# A nanobody against a helical face of a Variovorax transporter

The surface our nanobody covers is mostly one helix of a Variovorax transporter, along with the loop and strand that follow it. The helix offers a mixture of charged, polar and aromatic side chains.

Here is the target: MNPDIQLRHDVFAQLNWDPAVNACDVDVCVENGVVTLRGEVADEAQRQAAERAARRTEGLTTLQNRLIVRDSAGLHTLTQRTA

And here is the starting nanobody: QVQLQESGGGLVQAGGSLRLSCAASGTISSLSIMGWYRQAPGKERELVAGISIYGSTAYADSVKGRFTISRDNAKNTVYLQMNSLKPEDTAVYYCAVRLFDSYGGRPEADYWGQGTQVTVSS

Predicted structure:
Amino acid sequence: MNPDIQLRHDVFAQLNWDPAVNACDVDVCVENGVVTLRGEVADEAQRQAAERAARRTEGLTTLQNRLIVRDSAGLHTLTQRTA
Amino acid sequence: QVQLQESGGGLVQAGGSLRLSCAASGTISSLSIMGWYRQAPGKERELVAGISIYGSTAYADSVKGRFTISRDNAKNTVYLQMNSLKPEDTAVYYCAVRLFDSYGGRPEADYWGQGTQVTVSS
């Protein structure tokens, strides 16, 4: 029995059960107990929701959130200024 | 193909208990989740409780401490023990099964029961 396979499945289960998470383009990688979230989500709220859902998994100790936020197409996204 | 047979719903007084059962027939992959969702009139369907084949669970906050999900993998059956029922628990309860690919990452199929009515009177 491979504990990384169990952990990966249980992380996907938590993502699937959370209505705030759209996991369609989310991938979960587990190596030696380290969970990595990869792929794309629509916005930062989704990125944070995916992390919160994954962290509910029993047995998860190390999580790396490498999800990429897909930018909205829009002229003003390039005009963000440092506050 | 997976077929779901739900049972255990009904009418109960507040404070009472019910036990829902859902038996899945057909081919179930070893990487699957099972669970219960509910939908009250005028509300969106919400997760009540879910359980993975490895026993990992999730519960809606509104039912924690009152409801317990369990799973018999040999019978492909999931149970929901519902204690301390409140009128707010009144809804149609749906059994759901999601099958994953052999690597456990991509959903392959979703199956839903027809639903069973739970009514909690004051």

All the structures are models, and every verdict on binding is a prediction drawn from them rather than a measurement. Residues are numbered sequentially along each chain, without an antibody scheme.

At the outset, binder L31, S32, Y54 and F100 gather around target H9. Binder I33, L47 and A58 lie against target W17, and binder S52 hydrogen-bonds to target D10. Each round mutates the best design so far, which we call the reference, and is compared with it.

## CDR2 and its neighbours along the helix

We begin with I51T, which is expected to reduce affinity. This CDR2 residue only grazes target W17, as either isoleucine or threonine, so the contacts don't explain the loss.

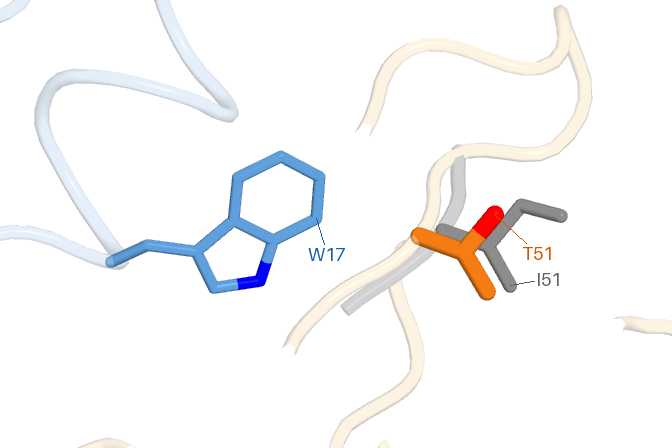
I51T beside target W17, with the old side chain gray, the new one orange and target residues blue. Only one of the repeated predictions is pictured each time, with dashes for its possible hydrogen bonds; some don't hold up in repeat predictions, and the text doesn't count them.

Next comes G50D/S52R/F100Y, and predicted affinity falls sharply. In the reference, binder G50 skims target W17, S52 bonds to target D10, and F100 in CDR3 rests on target H9. The variant has no reliable pose. Larger, charged residues may crowd CDR2, but we can't separate the three mutations.

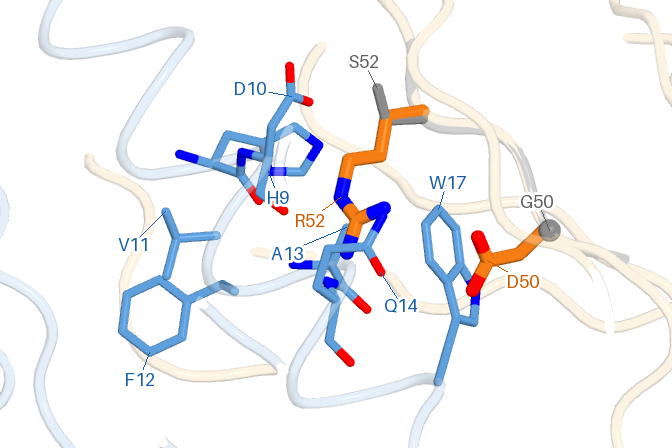
S52R and G50D laid onto the reference pose, near target D10, A13, Q14 and W17.

L31Q/Y54Q/F100H is expected to reduce affinity greatly. All three original residues lean on target H9, and binder Y54 also covers target M1, Q6 and D10. The variant cannot be placed with confidence, perhaps because so much nonpolar surface around the histidine turns polar at once.

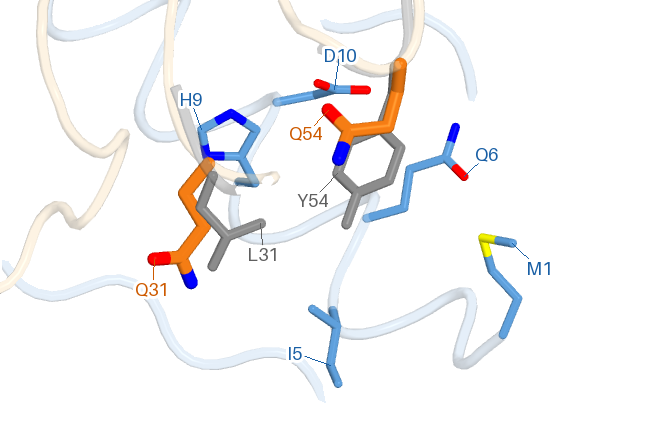
Y54Q and L31Q laid onto the reference pose, with target M1, Q6, H9 and D10.

With L31E/T57V/P107Y, the expectation is lower affinity. Glutamate in CDR1 hardly reaches target H9, where leucine packed, and binder F100 loses its hold there too. Binder position 57 keeps its bond to target Q14, which uses the binder backbone, and neither residue at 107 makes a lasting contact. Binder R98 gains a bond to the backbone of target N16, but thinner cover on H9 may outweigh it.

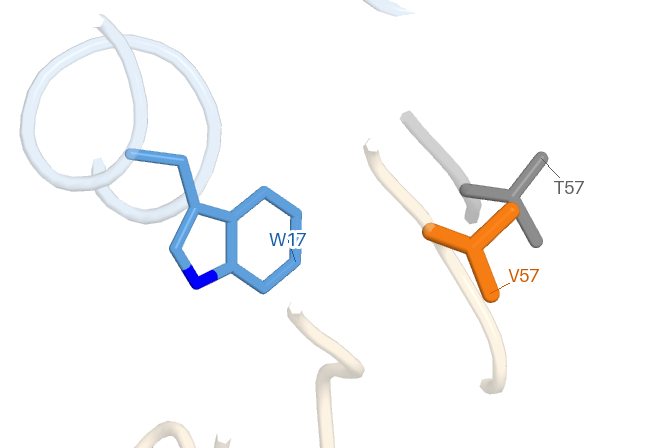
T57V, shown with target W17.

Y54F is expected to enhance affinity, and it becomes the reference. The ring still lies across target M1, Q6, H9 and D10, although binder L31 slips off H9. The contacts show no obvious gain. Possibly the site wants the ring alone, since burying a hydroxyl without a good partner is costly.

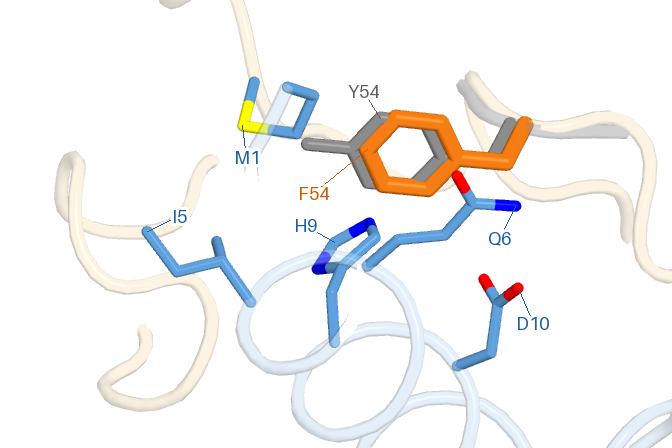
Y54F among target M1, I5, Q6, H9 and D10.

For S56D, we expect a large drop in affinity. The serine sits against target D10, and the aspartate variant finds no convincing pose. Placing one carboxylate beside another is a plausible cause, as is crowding.

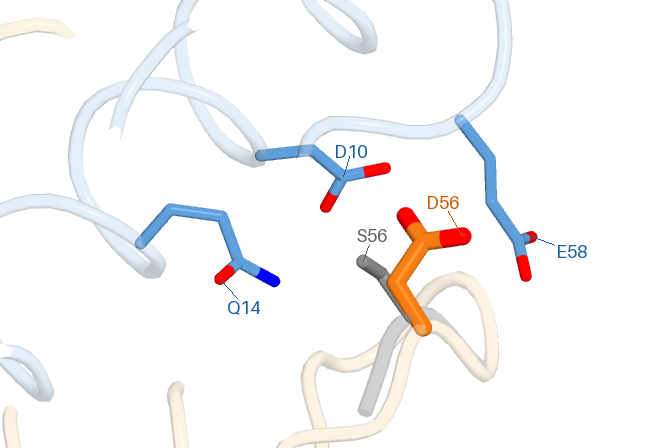
S56D laid onto the reference pose, near target D10, Q14 and E58.

I51L is also expected to reduce affinity greatly. Leucine brushes target W17 just as isoleucine does, but contacts shift elsewhere. Binder I53 meets target H9, F100 meets target N16, and R106 forms a salt bridge with target D25, while binder T57 loses its backbone bond to target Q14. Since threonine also fares poorly at 51, isoleucine's particular shape may be what positions CDR2.

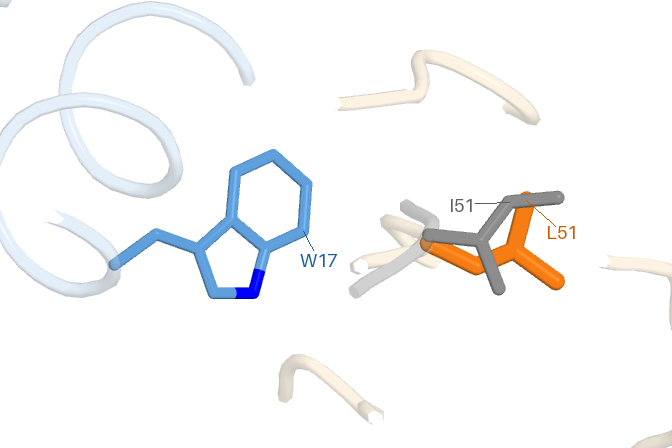
I51L next to target W17.

G50L/I51T/F54L brings a steep fall in predicted affinity, with no dependable pose. It adds bulk at the glycine near target W17, repeats a mutation that was unfavorable alone, and takes the flat ring away from target H9. Any of these could contribute.

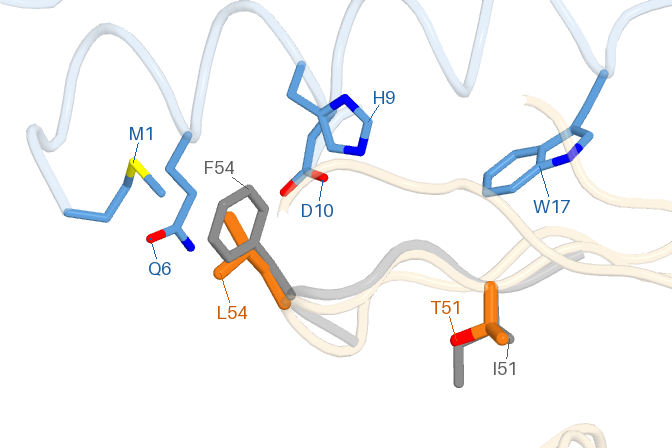
F54L and I51T laid onto the reference pose, with target M1, Q6, H9, D10 and W17.

I33T/G50I/F54S is expected to reduce affinity by a wide margin. In the reference, binder I33 in CDR1 spans target A13, N16 and W17. The variant's placement is uncertain, so we have no new contacts to read. Like the previous round, it both fills in binder position 50 and removes the ring at 54.

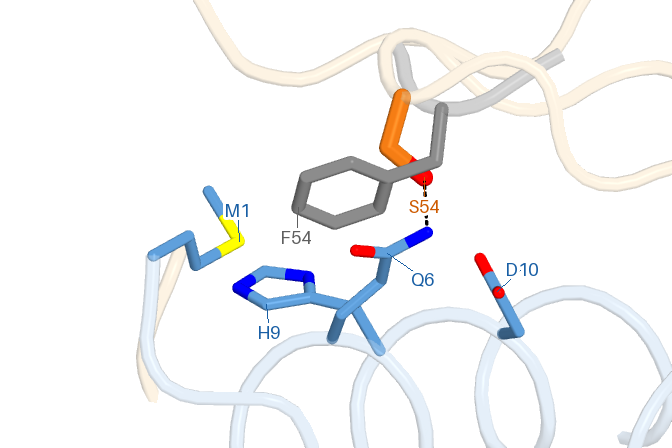
F54S, shown with target M1, Q6, H9 and D10.

## The three loops, from target R8 to W17

I33T/S52T/G104T is expected to enhance affinity greatly, and we carry it forward as the reference. Binder T52 keeps the hydrogen bond to target D10 and now also packs against H9, D10 and W17. Threonine suits such a spot because it offers both a hydroxyl and a methyl. The smaller binder T33 retains only target W17.

In CDR3, position 104 trades its backbone bonds with target H9 for one with target R8. Binder R106 settles on target F12 and bonds to the backbone of C24, and binder L31 returns to H9, while R98 lets go of target N16. The gain belongs to the three mutations together.

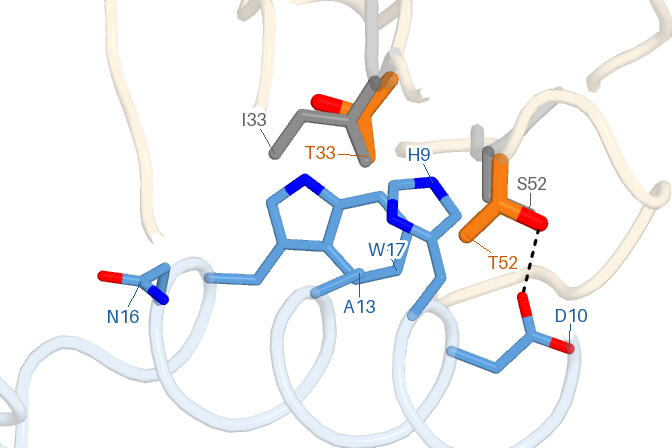
S52T and I33T with target H9, D10, A13, N16 and W17.

R98E sends predicted affinity far down. This CDR3 arginine now makes only glancing contact with target N16, yet the glutamate variant has no trustworthy pose. The contacts say little about why. Reversing the charge might disturb the loop, or be unwelcome near an acidic target.

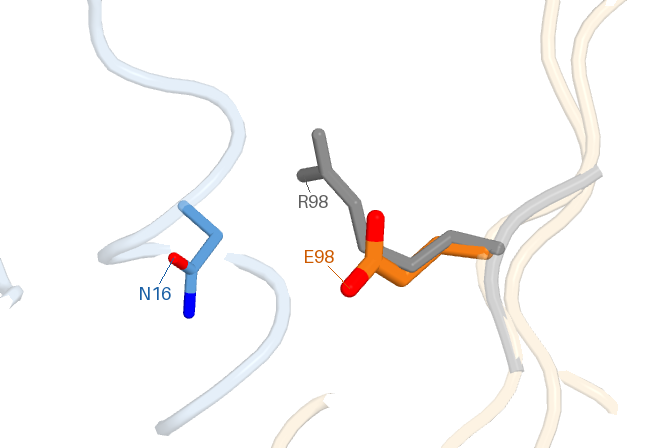
R98E laid onto the reference pose, beside target N16.

T33S/T52V/S102G is expected to reduce affinity severely, and its pose is unresolved. Serine removes a methyl next to target W17, valine removes the hydroxyl that bonds to target D10, and glycine may loosen CDR3 where it skims target R8. The lost hydroxyl is a reasonable suspect, though it isn't tested alone.

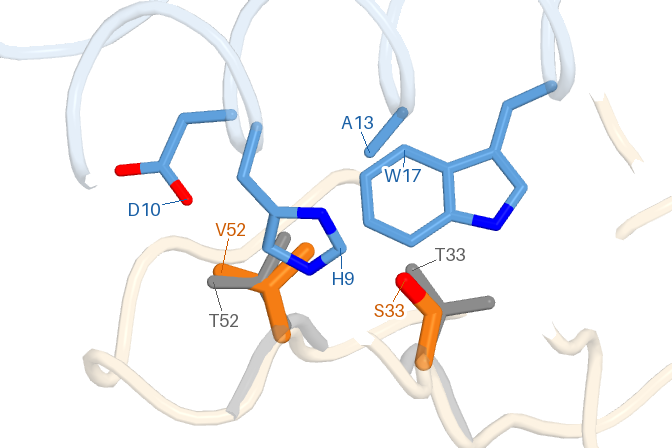
T52V and T33S laid onto the reference pose, near target H9, D10, A13 and W17.

F100Y is expected to leave affinity about the same, so the reference keeps phenylalanine. The ring stays on target H9 and gains a hydrogen bond to target N16, while binder Y103 loses its backbone bond to target R8. These changes may cancel. The result also suggests that F100Y was not the main trouble in G50D/S52R/F100Y, although the background differs.

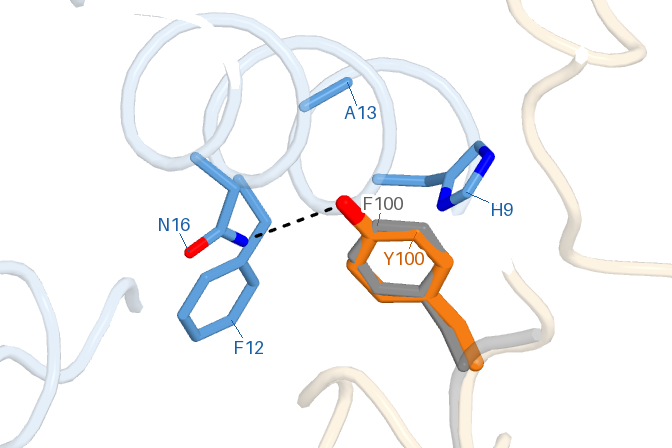
F100Y among target H9, F12, A13 and N16.

With S56I, predicted affinity is much lower. Isoleucine lies against target D10 just as serine does, so the contacts alone don't account for it. Given that aspartate also does badly, this position probably needs a small, neutral, polar residue beside the carboxylate.

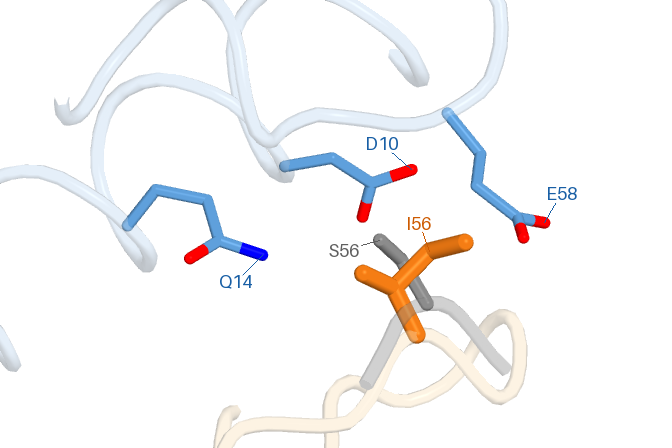
S56I near target D10, Q14 and E58.

## The edges of the site and CDR1

G55D/G105L/R106K is expected to reduce affinity substantially. In the reference, binder R106 lies on target F12 and bonds to the backbone of target A23, C24 and V26. Lysine loses all of this and merely skims target D27. It keeps the charge but lacks arginine's flat, many-donor head.

Binder L105 packs against target R8, which glycine only brushed, while Y103 loses its bond there. In CDR2, D55 stays in light contact with target E58, now acid beside acid. The lost arginine network is a likely contributor, but the three effects are entangled.

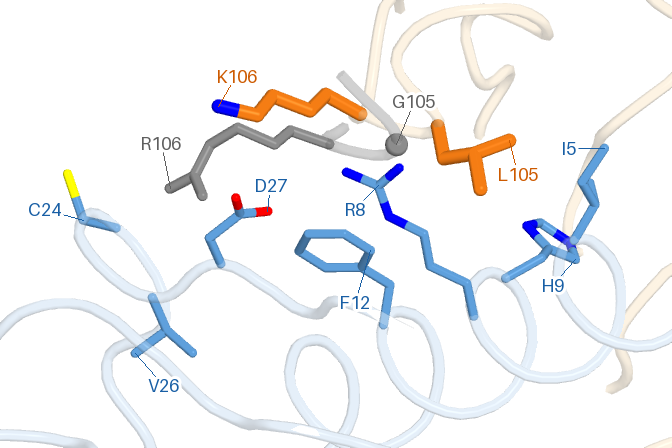
R106K and G105L with target R8, F12, C24, V26 and D27.

S32A is expected to reduce affinity. The backbone hydrogen bond from this CDR1 position to target H9 fades to a light touch, and a new bond from binder R98 to the backbone of target N16 apparently doesn't compensate. Alanine has the same backbone, so the serine hydroxyl may help hold the loop in place.

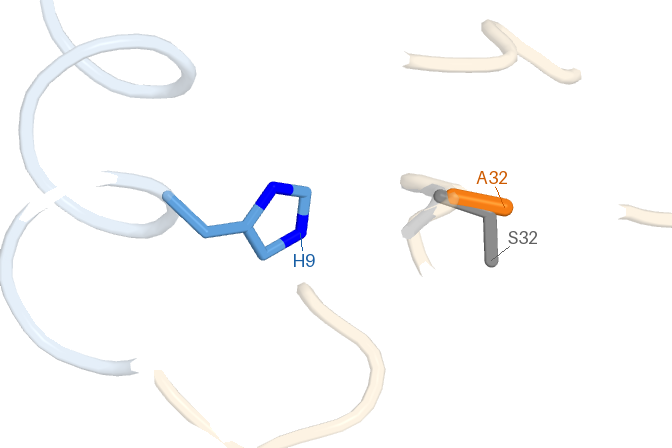
S32A beside target H9.

## What this surface asks of a binder

The best design overall carries I33T/S52T/Y54F/G104T. Its modeled interface is confident, and its predicted affinity is far above that of the starting nanobody.

Its sequence is: QVQLQESGGGLVQAGGSLRLSCAASGTISSLSTMGWYRQAPGKERELVAGITIFGSTAYADSVKGRFTISRDNAKNTVYLQMNSLKPEDTAVYYCAVRLFDSYTGRPEADYWGQGTQVTVSS

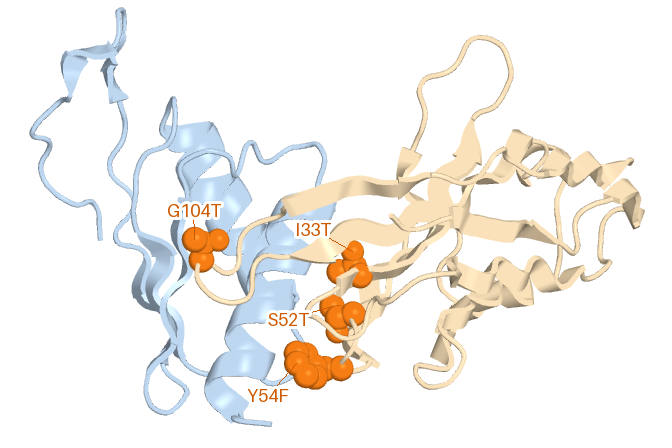
The final complex, with the target pale blue, the binder pale orange and the mutated side chains as orange spheres.

The predictions favor surrounding target H9, with phenylalanine at binder 54, phenylalanine or tyrosine at 100, leucine at 31 and serine at 32. At target D10, they favor small hydroxyl-bearing residues, namely threonine at binder 52 and serine at 56. Target W17 is covered by binder T33, T52, L47 and A58. In CDR3, the favored arrangement has the backbone of Y103 and T104 bonding to target R8, and R106 reaching across target F12 to the backbone beyond the helix.

The predictions argue against an acidic or bulky residue at binder 56, against glutamate at 98, and against replacing I51, even though it scarcely meets the target. With less certainty, because these mutations come only in combinations, they also discourage enlarging G50, giving up the ring at 54 or the hydroxyl at 52, and swapping R106 for lysine.